Antibody Fv variants against a Bacteroidales polymerase nucleotidyl transferase domain-containing protein

The target was a polymerase nucleotidyl transferase domain-containing protein from Bacteroidales, possibly a single domain of it.

Target sequence: MINNQILNAIRDKVSQIVPKGATVILFGSRARGDAREDSDWDVLILLDKDHITSQDIDDYSYPLCELGWDYNQCINTILYTKRDWESSIISPFRENVTEDGIKLLG

Starting Fv, numbered sequentially along each chain: VH: EVQLVQSGAEVKKPGASVKVSCKASGYTFTKDSMHWVRQAPGQGLEWIGGIRIKNGTTFYRRKFQGRVTMTADTSTSTVYMELSSLRSEDTAVYYCARSKRAPYPWDYWGQGTLVTVSS VL: DVQVTQSPSSLSASVGDRVTITCRSSESLLGYPLFYKASWYLHKPGKAPQLLIYELNFRASGVPDRFSGSGSGTDFTLTISSLQPEDFATYYCQQRHRRYYTFGQGTKVEIK

A model of the two together, with the target as the first chain:
């Protein structure tokens, strides 16, 4: 099935590109199990560093976006540092990831 | 140097089609994407769609779905945008813009192609 | 589809002024502030648009540091800290949702 193929491709890509100590979480409708065929793939990457830089976008976000293009899918990648994630105030976004997220790596 | 050179101005009648070309040079054409944007007189910028050069995958804004076709010719490093069933409101300057890798912002733009649709 | 509302539609300013332009997403993307991929473009008549800011707050190559981007939630902002003569132009925000792009209506910055 296309969904298993894409999920496996995401797992493989993050295993190749994401540095040691990072955490990768699938969230949103694909993680909840209520996705439509045209639903996005929402991926959170938590990096063990002080600040997100433009190089991090080039290294970790854009390769997943390209992977989505190759599968005619939309993969939305969100980058946080572990520090910012752990110190962030409670929000609907953080609650949704906490409740529904599926760890892919880390 | 990255350059995007577009085909010349076109005058068309309602109901016709137009095919605008965008020839790329100065970079690895097949690793990037190309987007098309238009600006009608007195209006802002409007995204039409884009094409992933590597595999020909296209995404079009809903209002253009069924009227627009984007293709790429890797042997000439050229992208084409064809818009059919032309109406007077399709009169605009049409731009191509490169996106370095799929998610990158559009850092290089063509010079624009005026398409005029009139009776 | 998601619309992006840009304000103001026009403004008059003098050289040296601080200028702020704001865009707001019209849809329920609330709660995902880093989900919005935002860019800013400068456009002068007879020329192609020019990229200023991408990914919310990163300056494109060669763009002066008087241009900065910021945002949170559904709002994102371009600031010009000290307006220069070459900055009189129309500015467009752009937001990426999934694989689709939406421009704001534009803000014309005119000399006072």
């Amino acid at each position: 099935m296309i969904n298993n193929q894409i999920l496996n491709a995401i797992r493989d890509k993050v295993s190749q590109i994401v540095p040691k100590g990072a955490t990768v979480i699938l969230f949103g409708s694909r993680a909840r199990g209520d996705a439509r065929e045209d639903s996005d793939w929402d991926v959170l990457i938590l990096l063990d560093k002080d600040h997100i830089t433009s190089q991090d976008i080039d290294d970790y976000s854009y390769p997943l976006c390209e992977l989505g293009w190759d599968y005619n899918q939309c993969i939305n990648t969100i980058l946080y540092t572990k520090r910012d994630w752990e110190s962030s105030i409670i929000s609907p976004f953080r609650e949704n990831v906490t409740e529904d997220g599926i760890k892919l790596l880390g | 140097e990255v350059q995007l050179v577009q085909s010349g101005a076109e005058v068309k009648k309602p109901g016709a089609s137009v095919k605008v070309s965008c020839k790329a040079s100065g970079y690895t054409f097949t690793k990037d994407s190309m987007h098309w944007v238009r600006q009608a007189p007195g209006q802002g910028l409007e995204w039409i769609g884009g094409i992933r050069i590597k595999n020909g995958t296209t995404f079009y804004r809903r209002k253009f779905q069924g009227r627009v076709t984007m293709t790429a010719d890797t042997s000439t490093s050229t992208v084409y945008m064809e818009l059919s069933s032309l109406r007077s409101e399709d009169t605009a300057v049409y731009y191509c813009a490169r996106s370095k890798r799929a998610p990158y912002p559009w850092d290089y733009w063509g010079q624009g192609t005026l398409v005029t649709v009139s009776s | 589809d998601v619309q992006v509302t840009q304000s103001p539609s026009s403004l008059s300013a003098s050289v040296g002024d601080r200028v702020t332009i704001t865009c707001r997403s019209s849809e329920s993307l609330l709660g995902y502030p880093l989900f919005y991929k935002a860019s800013w473009y400068l456009h002068k008549p007879g020329k192609a648009p020019q990229l200023l800011i991408y990914e919310l707050n990163f300056r494109a190559s060669g763009v002066p540091d008087r241009f900065s981007g910021s945002g949170s939630g559904t709002d994102f902002t371009l600031t010009i800290s000290s307006l220069q003569p070459e900055d009189f132009a129309t500015y467009y925000c752009q937001q990426r949702h999934r694989r689709y792009y939406t421009f704001g209506q534009g803000t014309k910055v005119e000399i006072k």

All structures and binding effects described here, however reasonable they seem, were computed rather than measured.

The first candidate, light F35H/E55F, was predicted to diminish binding sharply and was set aside. Light Glu55, in CDR-L2, had rested against target Ile57, while light Phe35, in CDR-L1, had made no consistent contact. The mutant could not be placed reliably on the target, so its contacts offered no explanation and neither mutation could be singled out.

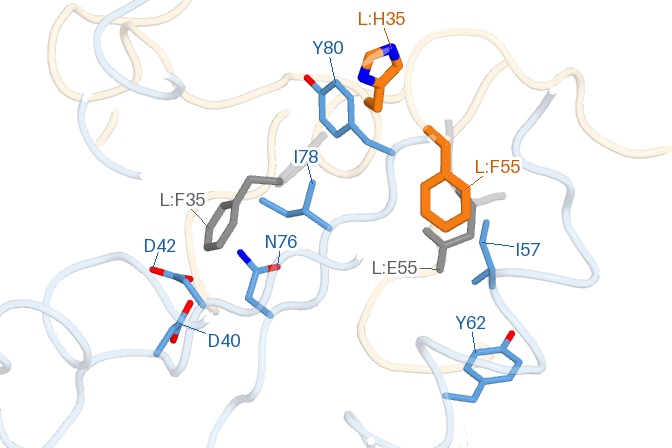
Light E55F and F35H, with old side chains in gray, new ones in orange and target residues, including Ile57, Tyr62 and Ile78, in blue. The close-ups each come from a single predicted structure, whose polar contacts are dashed; only those that persist from model to model count as bonds in the text.

With heavy I51M/Y104M, predicted binding was essentially unchanged, and the starting design was retained. Heavy Met51 only grazed target Trp69. In CDR-H3, heavy Met104 brushed target Tyr62 as lightly as the tyrosine had. Nearby heavy Arg101 gained packing against that ring, without evident benefit.

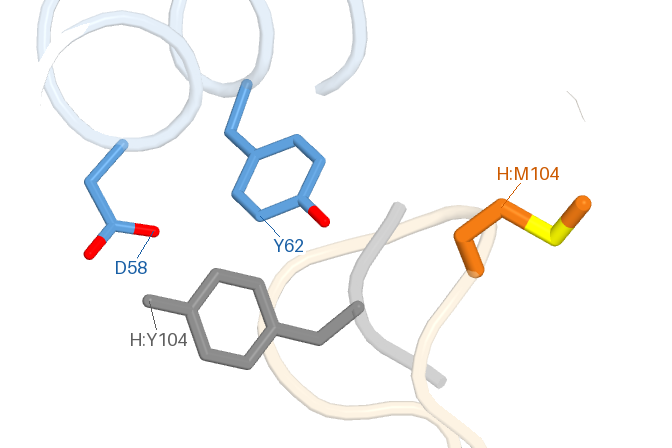
Heavy Y104M with target Asp58 and Tyr62.

Heavy Y104R with light N57R was predicted to boost binding, and this candidate became the best design so far. Heavy Arg104 lay against target Tyr62, which tyrosine and methionine had only skimmed. Arginine may have suited the site because it can rest on an aromatic ring while bringing positive charge to a helix bearing target Asp58 and Glu66. Light Arg57 added a faint contact with target Ile52, and the two contributions were not separated.

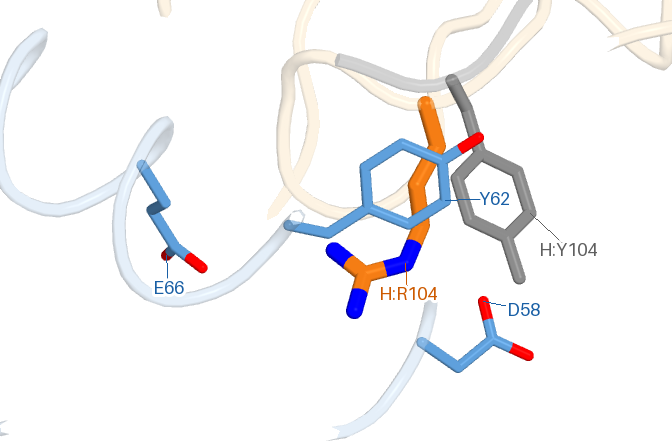
Heavy Y104R with target Asp58, Tyr62 and Glu66.

Heavy F59T/P103A left predicted binding about level with the best design so far and was not kept. Neither residue at heavy position 59 contacted the target consistently in this background. Heavy Pro103 had nestled against target Tyr62, Cys65 and Trp69, and alanine preserved the latter two contacts, suggesting that a small nonpolar side chain could do much of the same work.

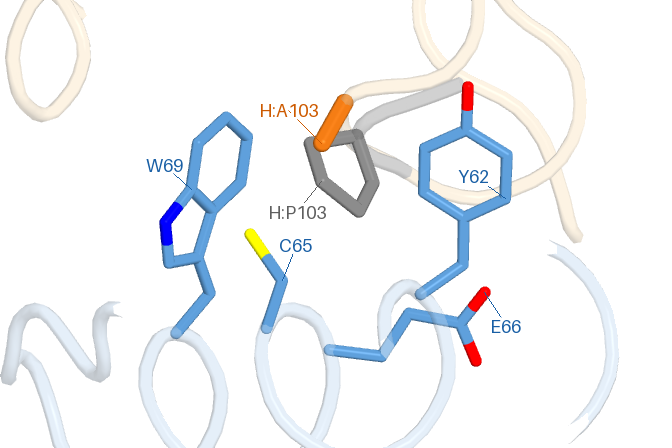
Heavy P103A with target Tyr62, Cys65, Glu66 and Trp69.

Light L56N/R99K made little difference to predicted binding and was not adopted. In CDR-L3, light Arg99 had lain against target Trp69 and Asn72, hydrogen bonding to the asparagine's side chain and backbone. Lysine, likewise long and basic, kept the tryptophan contact and the side-chain bond, which was apparently enough. Light position 56 had no stable target partner before or after.

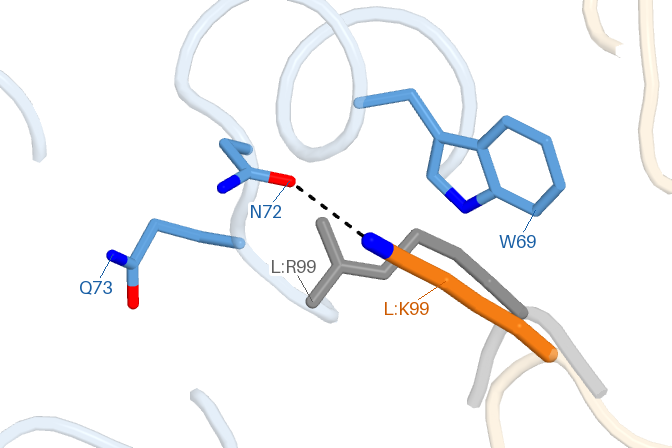
Light R99K with target Trp69, Asn72 and Gln73.

For heavy R104I with light R99S, predicted binding was reduced, and the candidate was dropped. Heavy Ile104 traded packing on target Tyr62 for a backbone hydrogen bond, while light Ser99, probably too short, lost the arginine's contacts. The Fv shifted, drawing CDR-L1 onto target Asp42, Ile78 and Tyr80 but breaking, among other contacts, the salt bridge from heavy Arg52 to target Asp70. Either mutation could have driven the movement.

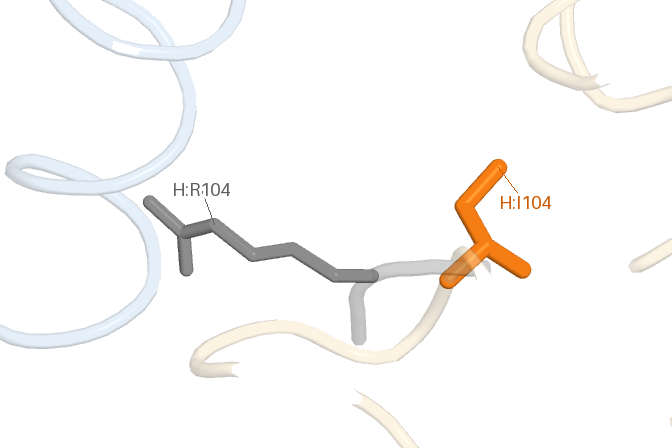
Heavy R104I, with the earlier binder superimposed on the new pose.

Light K37G/F58L was predicted to diminish binding greatly and was discarded. In CDR-L2, light Phe58 had covered target Thr53, Ser54 and Ile57 at the start of a helix, and the smaller leucine no longer reached the threonine. Light Gly37 gave up slight contacts with target Asn76 and Thr77 and may have loosened CDR-L1. These modest contact changes did not fully explain so large an effect.

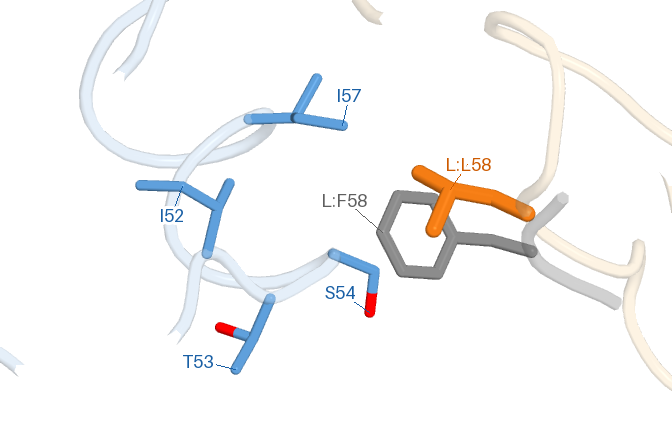
Light F58L with target Ile52, Thr53, Ser54 and Ile57.

The light R96F/R99L candidate showed reduced predicted binding and was not carried forward. Light Leu99 settled against target Gln73 and Cys74 instead of Trp69 and Asn72, and its nonpolar side chain could not replace the arginine's hydrogen bonds. Light position 96 remained marginal at the interface. Removing two positive charges near a largely acidic surface may also have mattered.

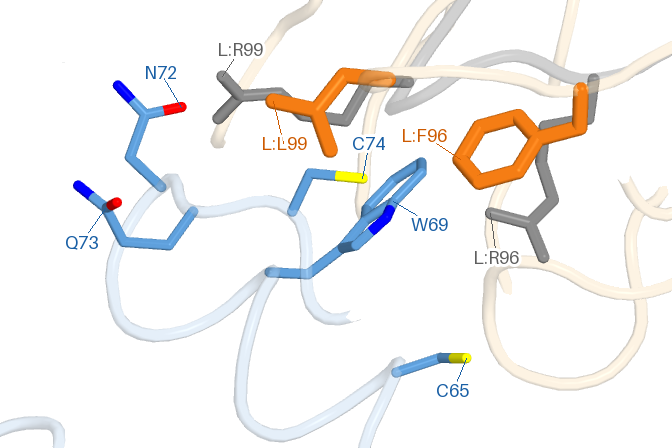
Light R99L and R96F with target Cys65, Trp69, Asn72, Gln73 and Cys74.

Predicted binding fell steeply with light F58S/R96F, which was rejected. No dependable bound arrangement emerged, so new contacts could not be assigned. Serine removed the light Phe58 ring from target Thr53, Ser54 and Ile57. Both replacements of that ring had now accompanied large losses, consistent with a need for a broad side chain, although neither was made alone.

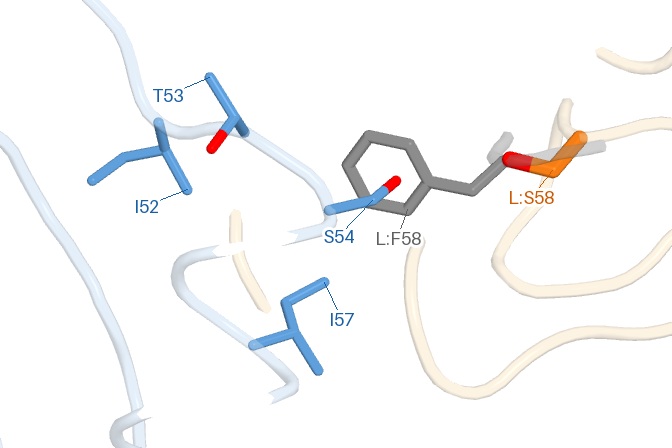
Light F58S with target Ile52, Thr53, Ser54 and Ile57.

Heavy D32S with light L29K improved predicted binding, and both mutations joined the best design so far. Neither position, in CDR-H1 and CDR-L1 respectively, held a consistent target contact before or after, so direct contacts did not account for the gain. Both mutations made the Fv more positive, which might have favored longer-range attraction to the target's acidic residues.

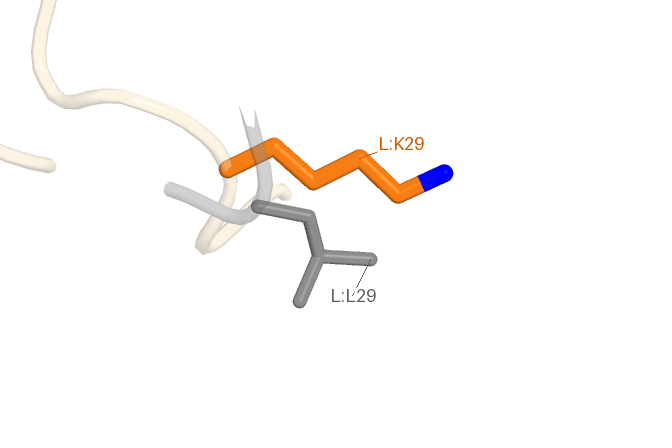
The old and new side chains of light L29K.

Heavy R52Y with light L34G was predicted to boost binding and was carried forward. In CDR-H2, heavy Arg52 had formed salt bridges with target Glu66 and Asp70 and leaned on Trp69. Tyrosine kept that packing and hydrogen bonded to the aspartate. Around it, heavy Lys54 gained packing on target Asp70, while heavy Asn55 and Phe59 engaged target Trp69. A better-seated loop may thus have outweighed the lost salt bridges, including one from heavy Arg104 to target Asp58. Light position 34 made no lasting contact as either residue, though glycine could have acted indirectly. In this model, the previously introduced light Lys29 paired with target Asp40 and Asp42.

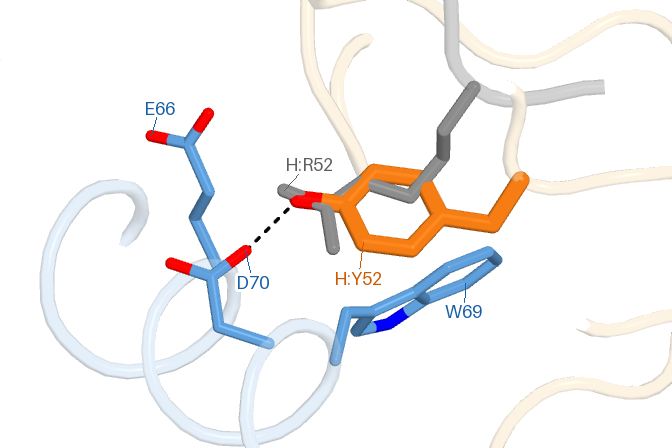
Heavy R52Y with target Glu66, Trp69 and Asp70.

Predicted binding was effectively unchanged by heavy F59Y with light R99N, so neither was retained. Heavy Tyr59 stayed on target Trp69 and added a hydrogen bond to target Asn72. Light Asn99 let go of that asparagine but bonded to target Trp69 and the Gln73 backbone. The new polar contacts may have offset those lost, suggesting that a positive charge at light position 99 was dispensable here.

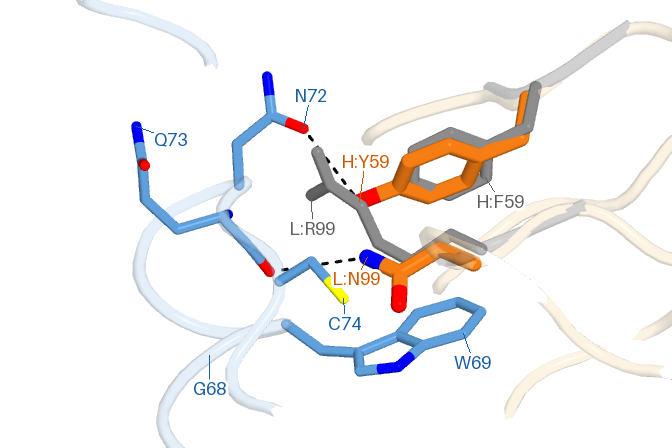
Light R99N and heavy F59Y with target residues including Trp69, Asn72 and Gln73.

Combining heavy Y52W with light Y32D strongly reduced predicted binding, and the candidate was set aside. Heavy Trp52 preserved the tyrosine's contacts and also reached target Glu66. Light Tyr32, however, had covered a hydrophobic patch of target Phe27, Ile78 and Phe93, of which aspartate kept only Phe93. Placing a small charged group on this patch was the likelier cause, even though light Phe35 took over some of the packing.

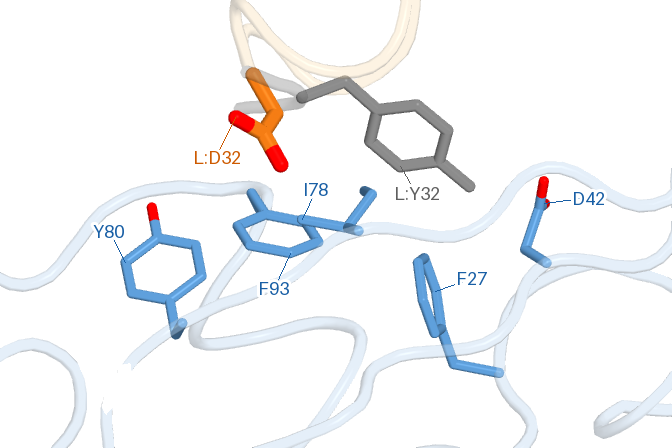
Light Y32D with target Phe27, Asp42, Ile78, Tyr80 and Phe93.

Heavy N55D with light L56N was predicted to diminish binding severely and was not kept. Heavy Asn55 had hydrogen bonded to the backbone of target Trp69, whereas aspartate, lacking the amide donor, held no contact. Heavy Tyr52, Lys54 and Phe59 also lost interactions with target Trp69 or Asp70. Since light L56N had been tolerated in an earlier pairing, heavy Asp55 was the more probable cause, perhaps through repulsion from target Asp70.

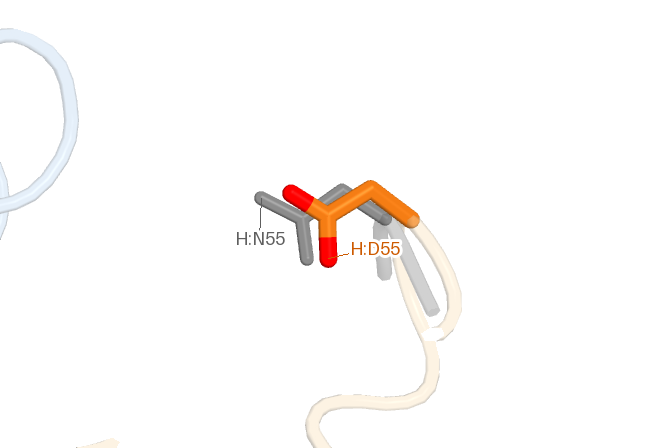
Heavy N55D, with the earlier binder overlaid on the new pose.

A large drop in predicted binding followed heavy K54V with light E55V, and both were discarded. Heavy Val54 lost the lysine's packing and salt bridge with target Asp70. Light Glu55 had contacted target Ile57 and Tyr62, hydrogen bonding to the latter, but valine merely grazed the tyrosine. The Fv also moved, losing CDR-L1 contacts with target Asp40 and Phe93. Each mutation removed a polar anchor, so either or both could have been responsible.

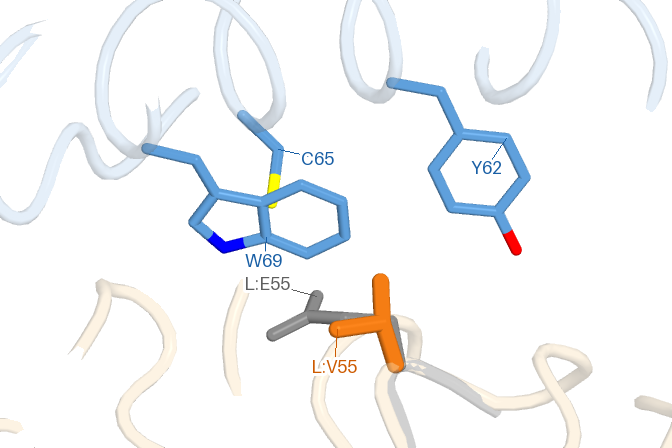
Light E55V with target Tyr62, Cys65 and Trp69, the earlier binder superimposed on the new pose.

Light L30Y/G31I had no appreciable effect on predicted binding and was not adopted. Light Tyr30 formed a new hydrogen bond to target Asp40, while light Ile31 lost the glycine's faint contact with target Phe93. Light Tyr32 and Pro33 came away from target Phe27 and Phe93, respectively, as light Phe35 met target Ile78. Gains and losses within CDR-L1 appeared to cancel.

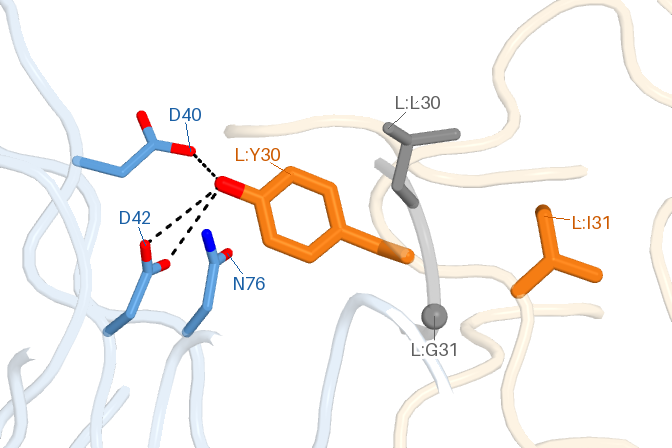
Light L30Y and G31I with target Asp40, Asp42 and Asn76, the earlier binder overlaid on the new pose.

The best design overall carried heavy D32S/R52Y/Y104R and light L29K/L34G/N57R. Its predicted binding was greatly improved over the start, and its interface was modelled with confidence.

Final sequence: VH: EVQLVQSGAEVKKPGASVKVSCKASGYTFTKSSMHWVRQAPGQGLEWIGGIYIKNGTTFYRRKFQGRVTMTADTSTSTVYMELSSLRSEDTAVYYCARSKRAPRPWDYWGQGTLVTVSS VL: DVQVTQSPSSLSASVGDRVTITCRSSESKLGYPGFYKASWYLHKPGKAPQLLIYELRFRASGVPDRFSGSGSGTDFTLTISSLQPEDFATYYCQQRHRRYYTFGQGTKVEIK

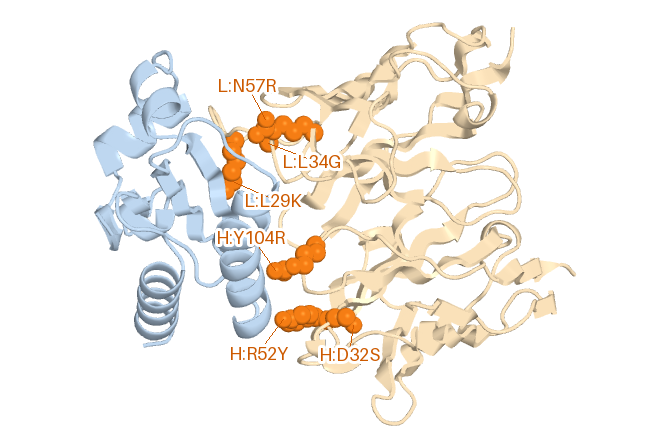
The whole final complex, with the target in pale blue, the binder in pale orange and side chains that differ from the start as orange spheres.

Overall, the predictions favored aromatic, basic and hydrogen-bonding side chains along the target helix bearing Tyr62, Glu66, Trp69 and Asp70. Heavy Tyr52, Lys54 and Asn55 supplied a ring, a positive charge and a neutral amide around target Trp69 and Asp70. Heavy Arg101 and Arg104 paired with target Glu66, and a compact proline or alanine sufficed at heavy position 103. In the light chain, the preferred residues were aromatic Tyr32 on the target's hydrophobic patch, Phe58 across target Thr53, Ser54 and Ile57, and Glu55 as a hydrogen-bond partner for target Tyr62. Basic light Lys29 and Arg98 met target Asp40, while light position 99 accommodated polar side chains long enough to reach target Trp69.

The predictions disfavored candidates that shrank the rings at light positions 32 and 58, put aspartate at light 32 or heavy 55, or placed nonpolar residues at heavy 54, light 55 or light 99. Because all mutations were made in pairs, these preferences for individual positions remained inferences.